Substitutions in a minibinder designed against an SRPBCC family protein

The starting design is a 64-residue, three-helix minibinder directed at an SRPBCC family protein from a Paracoccaceae bacterium. Every structure and binding outcome described here is computed, and none has been measured.

Target sequence: MLFETLDDISVPIAEVFVAVTAGSVIERFAAKRGLILRRVDLARVLGLGPCWSTSFQFRGATRQALVDVIKFEPDHLLCFQTHVQGLTTEFTIRFTPISDSQTRLLFTIELLPNALPAGVFVHSLKFARARVTARFAQGVRELTQEITAGSN

Starting binder sequence: NKKSEEEAEEIVDQYFFYYDMAFGVDDEDDEEIKEKIKKAVKEGDWKKVEELAKEYIKKLMKKQ

Binder helix 1 lies across the target's strand residues F56, F58 and L87 and its largely helical stretch from P117 to V132. Helix 3 runs along that stretch, from target L116 to R131, while helix 2 comes near target R59. Each mutant is compared with the reference, the best design up to that point, and all substitutions are in the binder.

1. Q14T/F17I/K34R. In helix 1, Q14 touches target Q85 and F17 rests on target F56 and F58; K34, in helix 2, lies near the like-charged target R59. Binding is examined for this mutant, and the predicted result is a large gain over the starting design. T14 keeps its contact, I17 additionally reaches target R63, and R34 lies against target R59, which now forms a salt bridge with binder E31. A better fit against the strands is plausible, but no single substitution can be credited. This mutant becomes the reference.

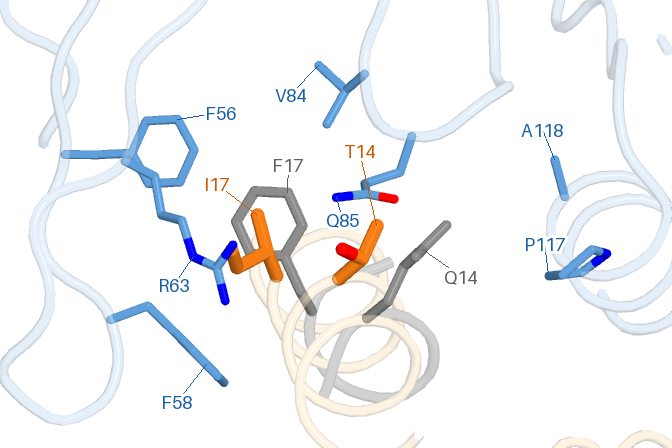
F17I and Q14T near target F56, F58, R63 and Q85, with old side chains in gray, new ones in orange and target residues in blue. Each close-up shows one of several predicted models, with close polar atoms joined by dashes; only those that persist from model to model count as bonds in the text.

2. Consider F23Q, in helix 1, where the phenyl ring meets target L125 and V132. It is predicted to hurt binding severely. The mutant cannot be placed on the target with confidence, so its contacts are unknown. A polar amide is probably a poor partner for these aliphatic side chains.

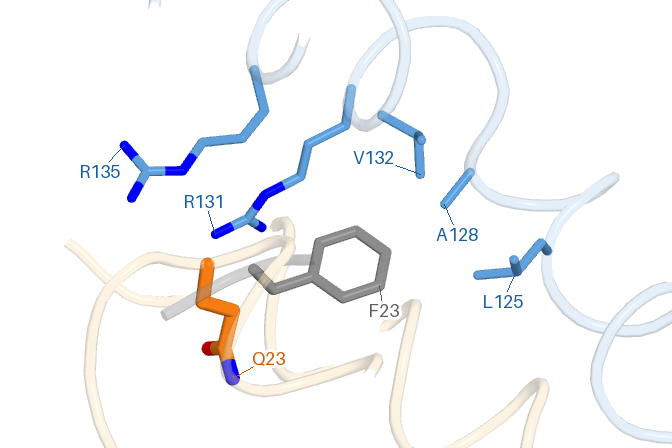
F23Q with target L125, A128, R131 and V132.

3. D13N/Y15F/F23L. Binder D13 touches target F58 and pairs with R63, Y15 hydrogen-bonds to the backbone of target P117, and F23 covers target L125 and V132. Together the substitutions appear to impair predicted binding. The salt bridge and that hydrogen bond are gone, and L23 only grazes the target around V132. Any of these losses could contribute.

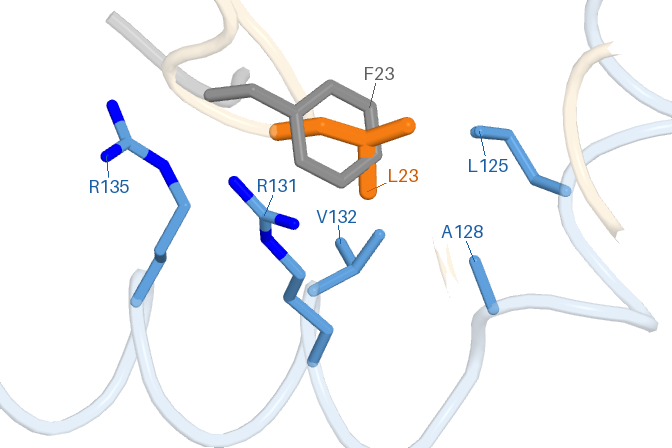
F23L with target L125, A128, R131, V132 and R135.

4. D13N/F23L/W46R alters the same two helix 1 residues along with W46 in helix 3, which lies over target L116, P117 and V120. The computed result is a loss of binding relative to the reference. N13 lacks the salt bridge, L23 meets target R131 and V132 but not L125, and R46 retains only target L116. Reduced nonpolar coverage is a likely factor, although the effects cannot be separated.

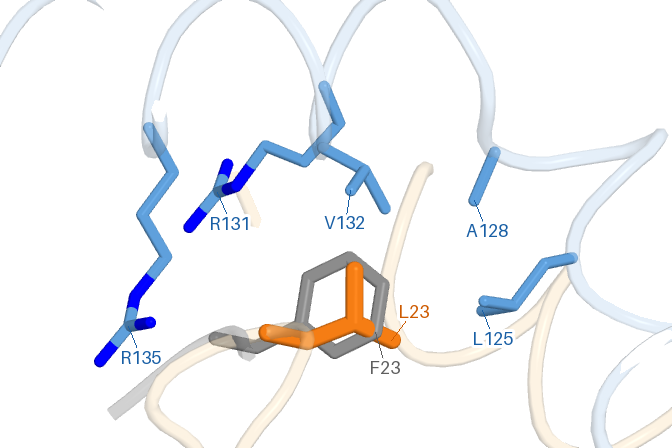
F23L shown against target L125, R131 and V132.

5. Next is M61S. Late in helix 3, M61 contacts target F127, A128 and R131, with a backbone hydrogen bond to R131. The substitution is expected to hurt binding. S61 touches only target R131, and binder I57 and K58 lose target F127. Serine seems too short and polar to hold this end of the helix in place.

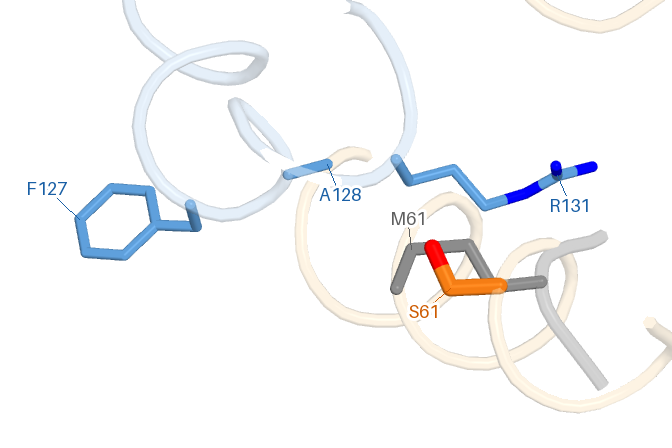
M61S with target F127, A128 and R131.

6. A22R replaces a small helix 1 residue whose backbone hydrogen-bonds to target R135. It appears to impair modelled binding greatly. No reliable bound arrangement emerges. Crowding and repulsion from target R135 are both possible explanations.

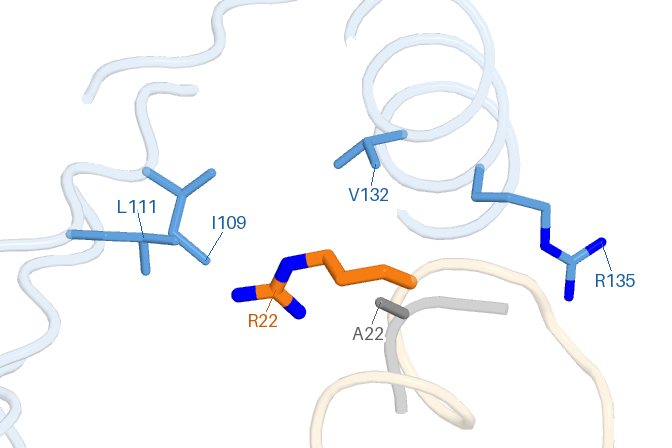
A22R with target I109, L111, V132 and R135.

7. K54I changes a helix 3 lysine lying against target S124 and F127. For this mutant the prediction is weaker binding than the reference. I54 keeps both partners, but binder W46 and V49 lose target V120, and binder I57 loses target F127. The rigid, β-branched side chain may shift how the helix sits.

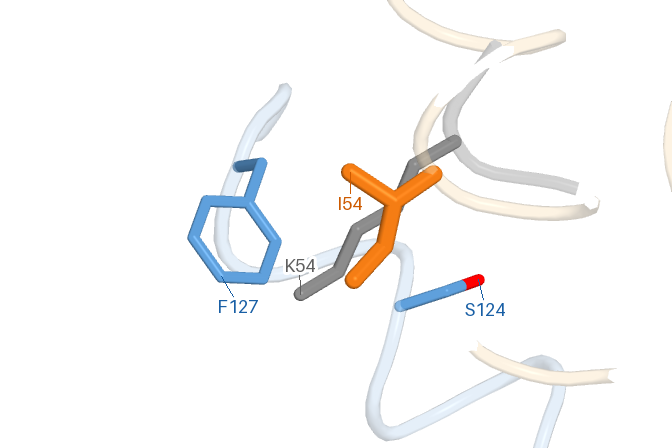
K54I with target S124 and F127.

8. Take R34F, which removes a positive charge from helix 2 where it rests against target R59. It hurts predicted binding. F34 still touches that target arginine, and the contacts do not explain the loss. Removing a like-charge pair is evidently no guarantee of improvement.

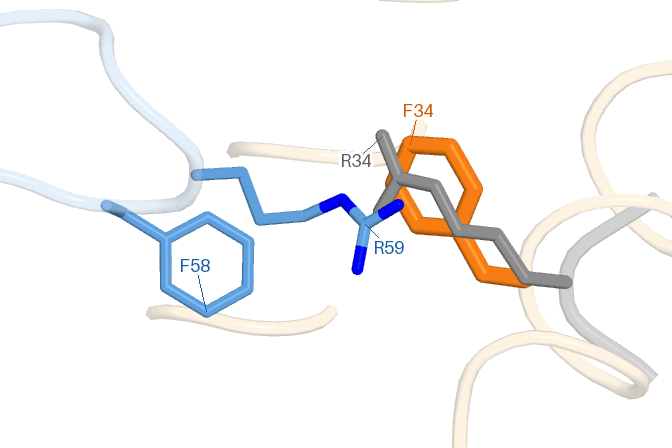
R34F with target F58 and R59.

9. L60D affects a helix 3 leucine with no persistent target contact in the reference. It appears to impair computed binding severely. D60 forms a salt bridge with target R131, but binder Y15 loses target P117 and binder W46 loses target V120. These distant losses suggest that leucine supports the binder's own fold, which aspartate, a poor helix former, may disturb.

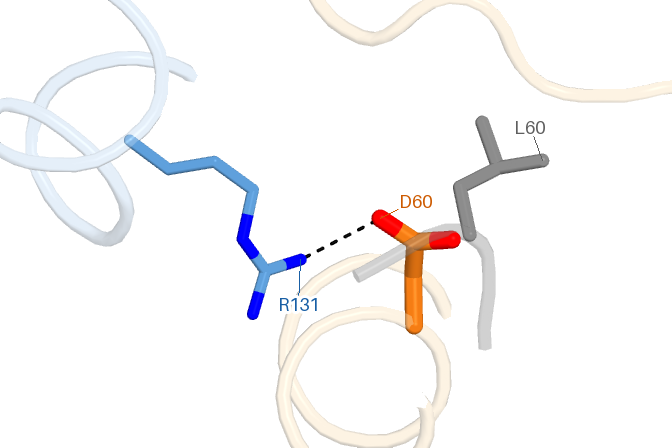
L60D with target R131.

10. Y18W. In helix 1, Y18 hydrogen-bonds to the backbone of target V84 and contacts target L87 and F121. The predicted result is a gain in binding over the reference. W18 gives up the hydrogen bond but spreads over target V84, Q85, L87, A118 and F121. The larger indole probably fills the space between strand and helix more completely. This mutant becomes the reference.

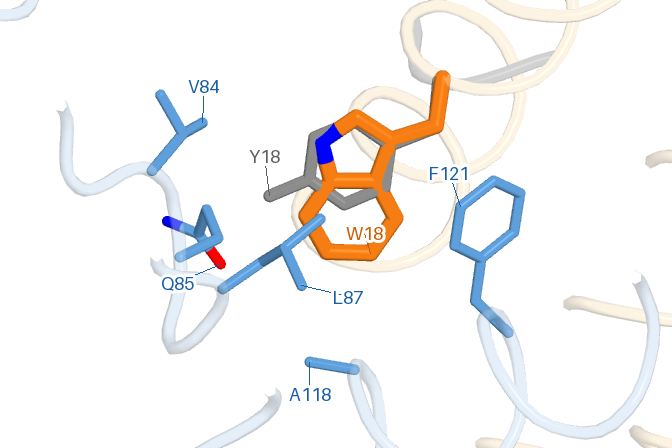
Y18W with target V84, Q85, L87, A118 and F121.

11. Now consider Y15M/G24E/E50H. Y15 contacts target P117 and F121, loop residue G24 grazes target R135, and E50 in helix 3 touches target V120 and hydrogen-bonds to H123. The combination leaves predicted binding about the same. E24 gains a salt bridge with target R135, while M15 and H50 remain in contact but lack their predecessors' hydrogen bonds. Gains and losses may cancel, and the reference is retained.

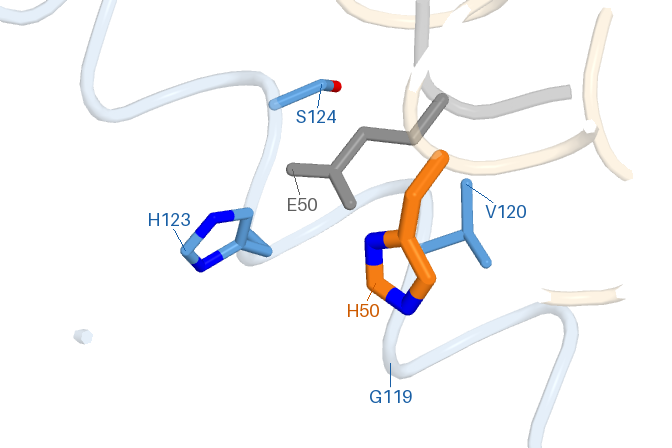
E50H with target V120, H123 and S124.

12. M61L replaces the methionine that meets target F127, A128 and R131. It appears to have little effect on modelled binding. L61 retains target A128 and R131, though not F127 or the backbone hydrogen bond. Together with the serine result, this suggests that nonpolar bulk is what matters here. The reference keeps M61.

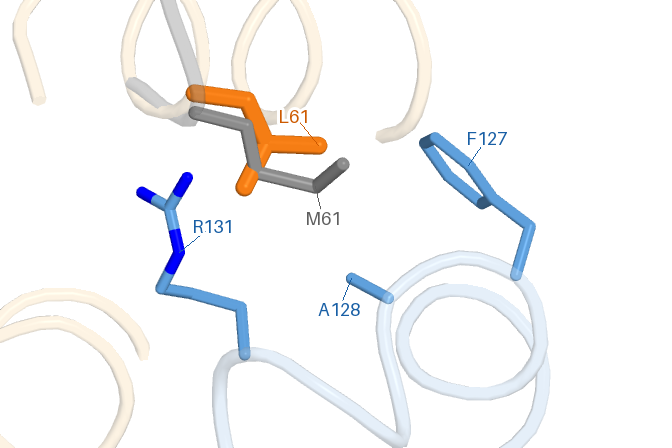
M61L with target F127, A128 and R131.

13. F16Y/F23Y/D27Y. F16 touches target F58, F23 spans target L125, A128, R131 and V132, and loop residue D27 has no lasting target contact. The computed result is a large loss of binding relative to the reference. Y16 and Y23 keep the same partners, and Y27 adds contact with target F58 and a hydrogen bond to R59. The contacts do not account for the loss; burying a hydroxyl at position 23 is one unconfirmed possibility.

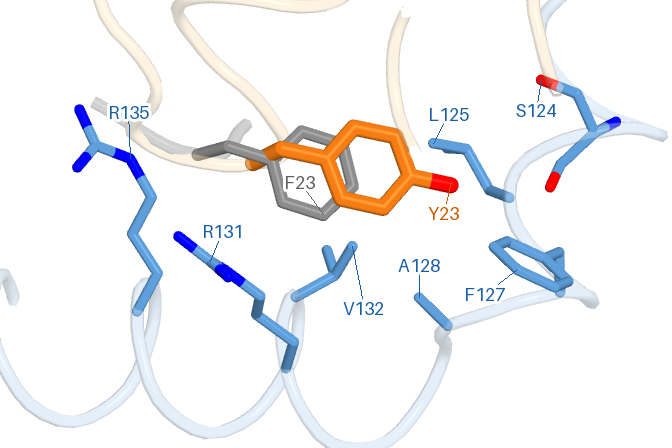
F23Y with target L125, A128, R131 and V132.

14. Turn to T14Q, which restores the starting residue where threonine touches target Q85. It is predicted to help binding. Q14 has the same partner, so the contacts offer little explanation, but glutamine favors a helix more than threonine does. The first mutant may therefore have gained despite its threonine. This mutant becomes the reference.

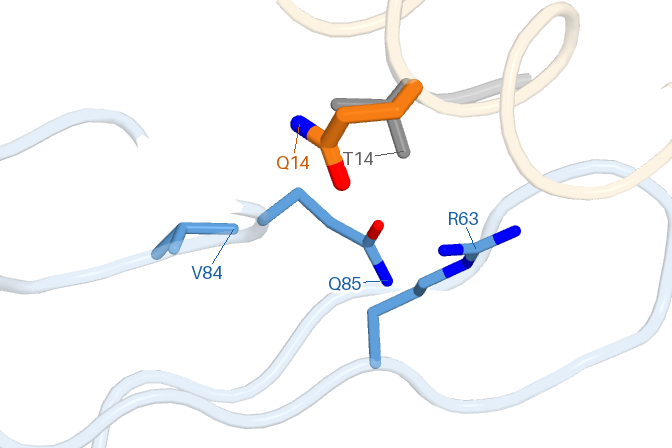
T14Q with target R63, V84 and Q85.

15. W18Y returns tyrosine to the position where the indole covers target Q85, L87, A118 and F121. It appears to impair predicted binding greatly. Y18 no longer reaches target Q85, and nearby binder Y19 loses target S124 and L125. The comparison in both directions suggests that the larger ring helps seat helix 1.

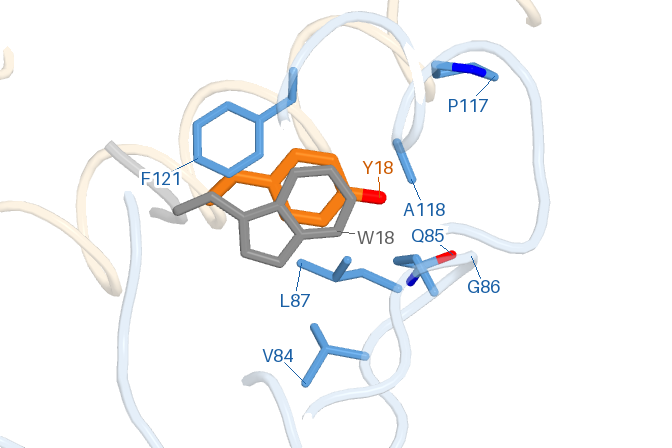
W18Y with target Q85, L87, A118 and F121.

16. Y15W/I17E/M21F. In helix 1, Y15 contacts target P117 and F121, I17 rests on target F56, F58 and R63, and the M21 backbone hydrogen-bonds to target R135. The prediction is a large loss of binding against the reference. W15 and F21 preserve the earlier contacts, and E17 forms a salt bridge with target R63. A carboxylate against the target's two phenyl rings may be costly, but the added bulk at the other positions could also be responsible.

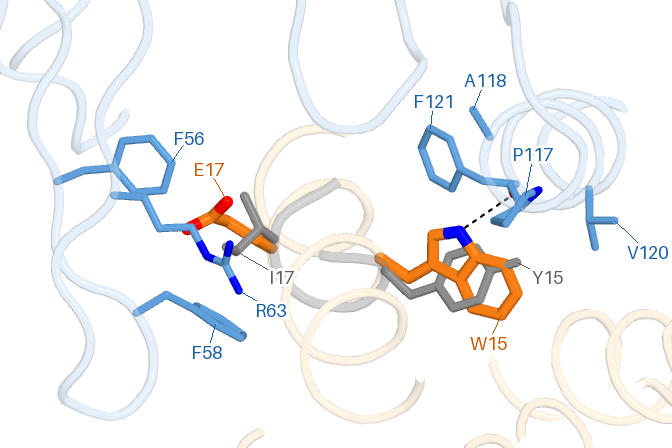
Y15W and I17E with target F56, F58, R63, P117 and F121.

17. Consider M61E, where methionine now contacts target A128 and R131. It is expected to hurt binding. E61 makes only glancing contact with them and no salt bridge. This again suggests that the site rewards nonpolar contact, despite the target arginine.

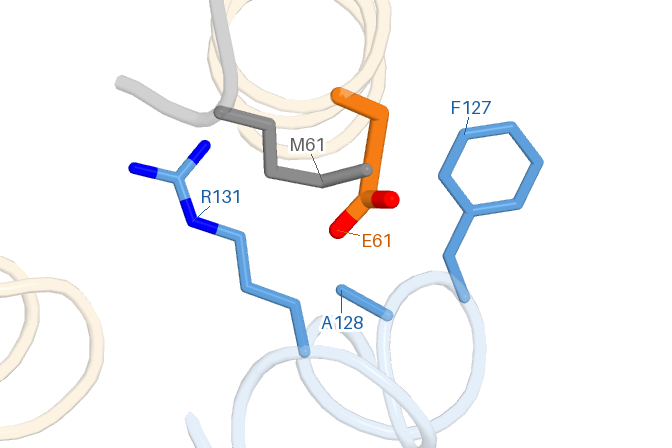
M61E with target F127, A128 and R131.

18. F23N removes the ring lying over target L125, A128, R131 and V132. It appears to impair computed binding severely. N23 merely brushes target R131 and R135, and binder M61 also loses target R131. The short polar side chain probably leaves the hydrophobic patch uncovered and loosens helix 3 beside it.

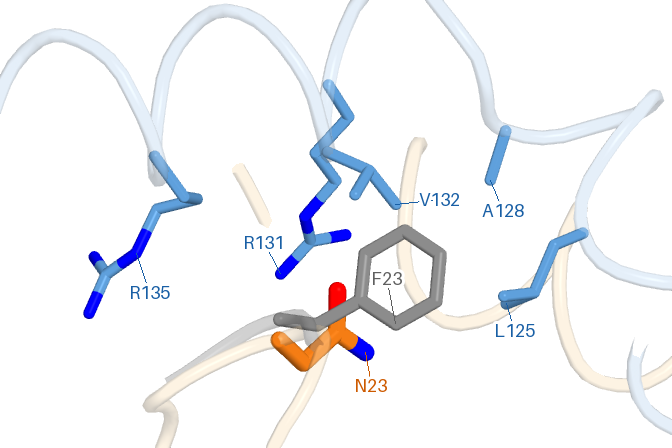
F23N with target L125, A128, R131, V132 and R135.

The best design overall is mutant 14, which differs from the start by F17I/Y18W/K34R. It is predicted to bind far better than the starting design, with a confidently modelled interface.

Final binder sequence: NKKSEEEAEEIVDQYFIWYDMAFGVDDEDDEEIREKIKKAVKEGDWKKVEELAKEYIKKLMKKQ

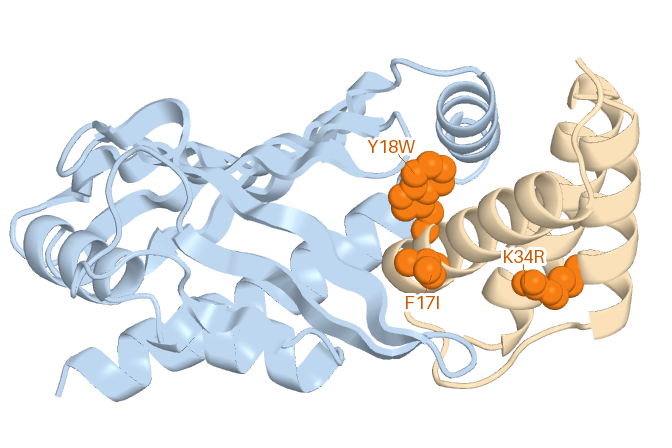
The final complex, with the target in pale blue, the binder in pale orange and side chains that differ from the start as orange spheres.

For this target, the predictions favor a nonpolar core built on binder helix 1. Position 18 prefers tryptophan to tyrosine against target Q85, L87, A118 and F121. Position 23 favors phenylalanine over target L125 and V132: amides there are strongly disfavored, and leucine and tyrosine, tried only in combinations, appear only in poorer designs. Isoleucine at 17 is compatible with target F56 and F58, though its own contribution is not isolated. Glutamine is preferred to threonine at 14, and alanine to arginine at 22.

In helix 3, the predictions favor methionine or leucine at 61 against target A128 and R131, lysine over isoleucine at 54, and leucine over aspartate at 60. The best design also keeps W46 over target L116, P117 and V120. Around this core, binder E10 and D13 pair with target R63, and binder E31 pairs with target R59, beside which arginine at 34 does better than phenylalanine. What the predictions suggest avoiding is trading nonpolar side chains for small or charged ones, even when the exchange creates a salt bridge to one of the target's arginines.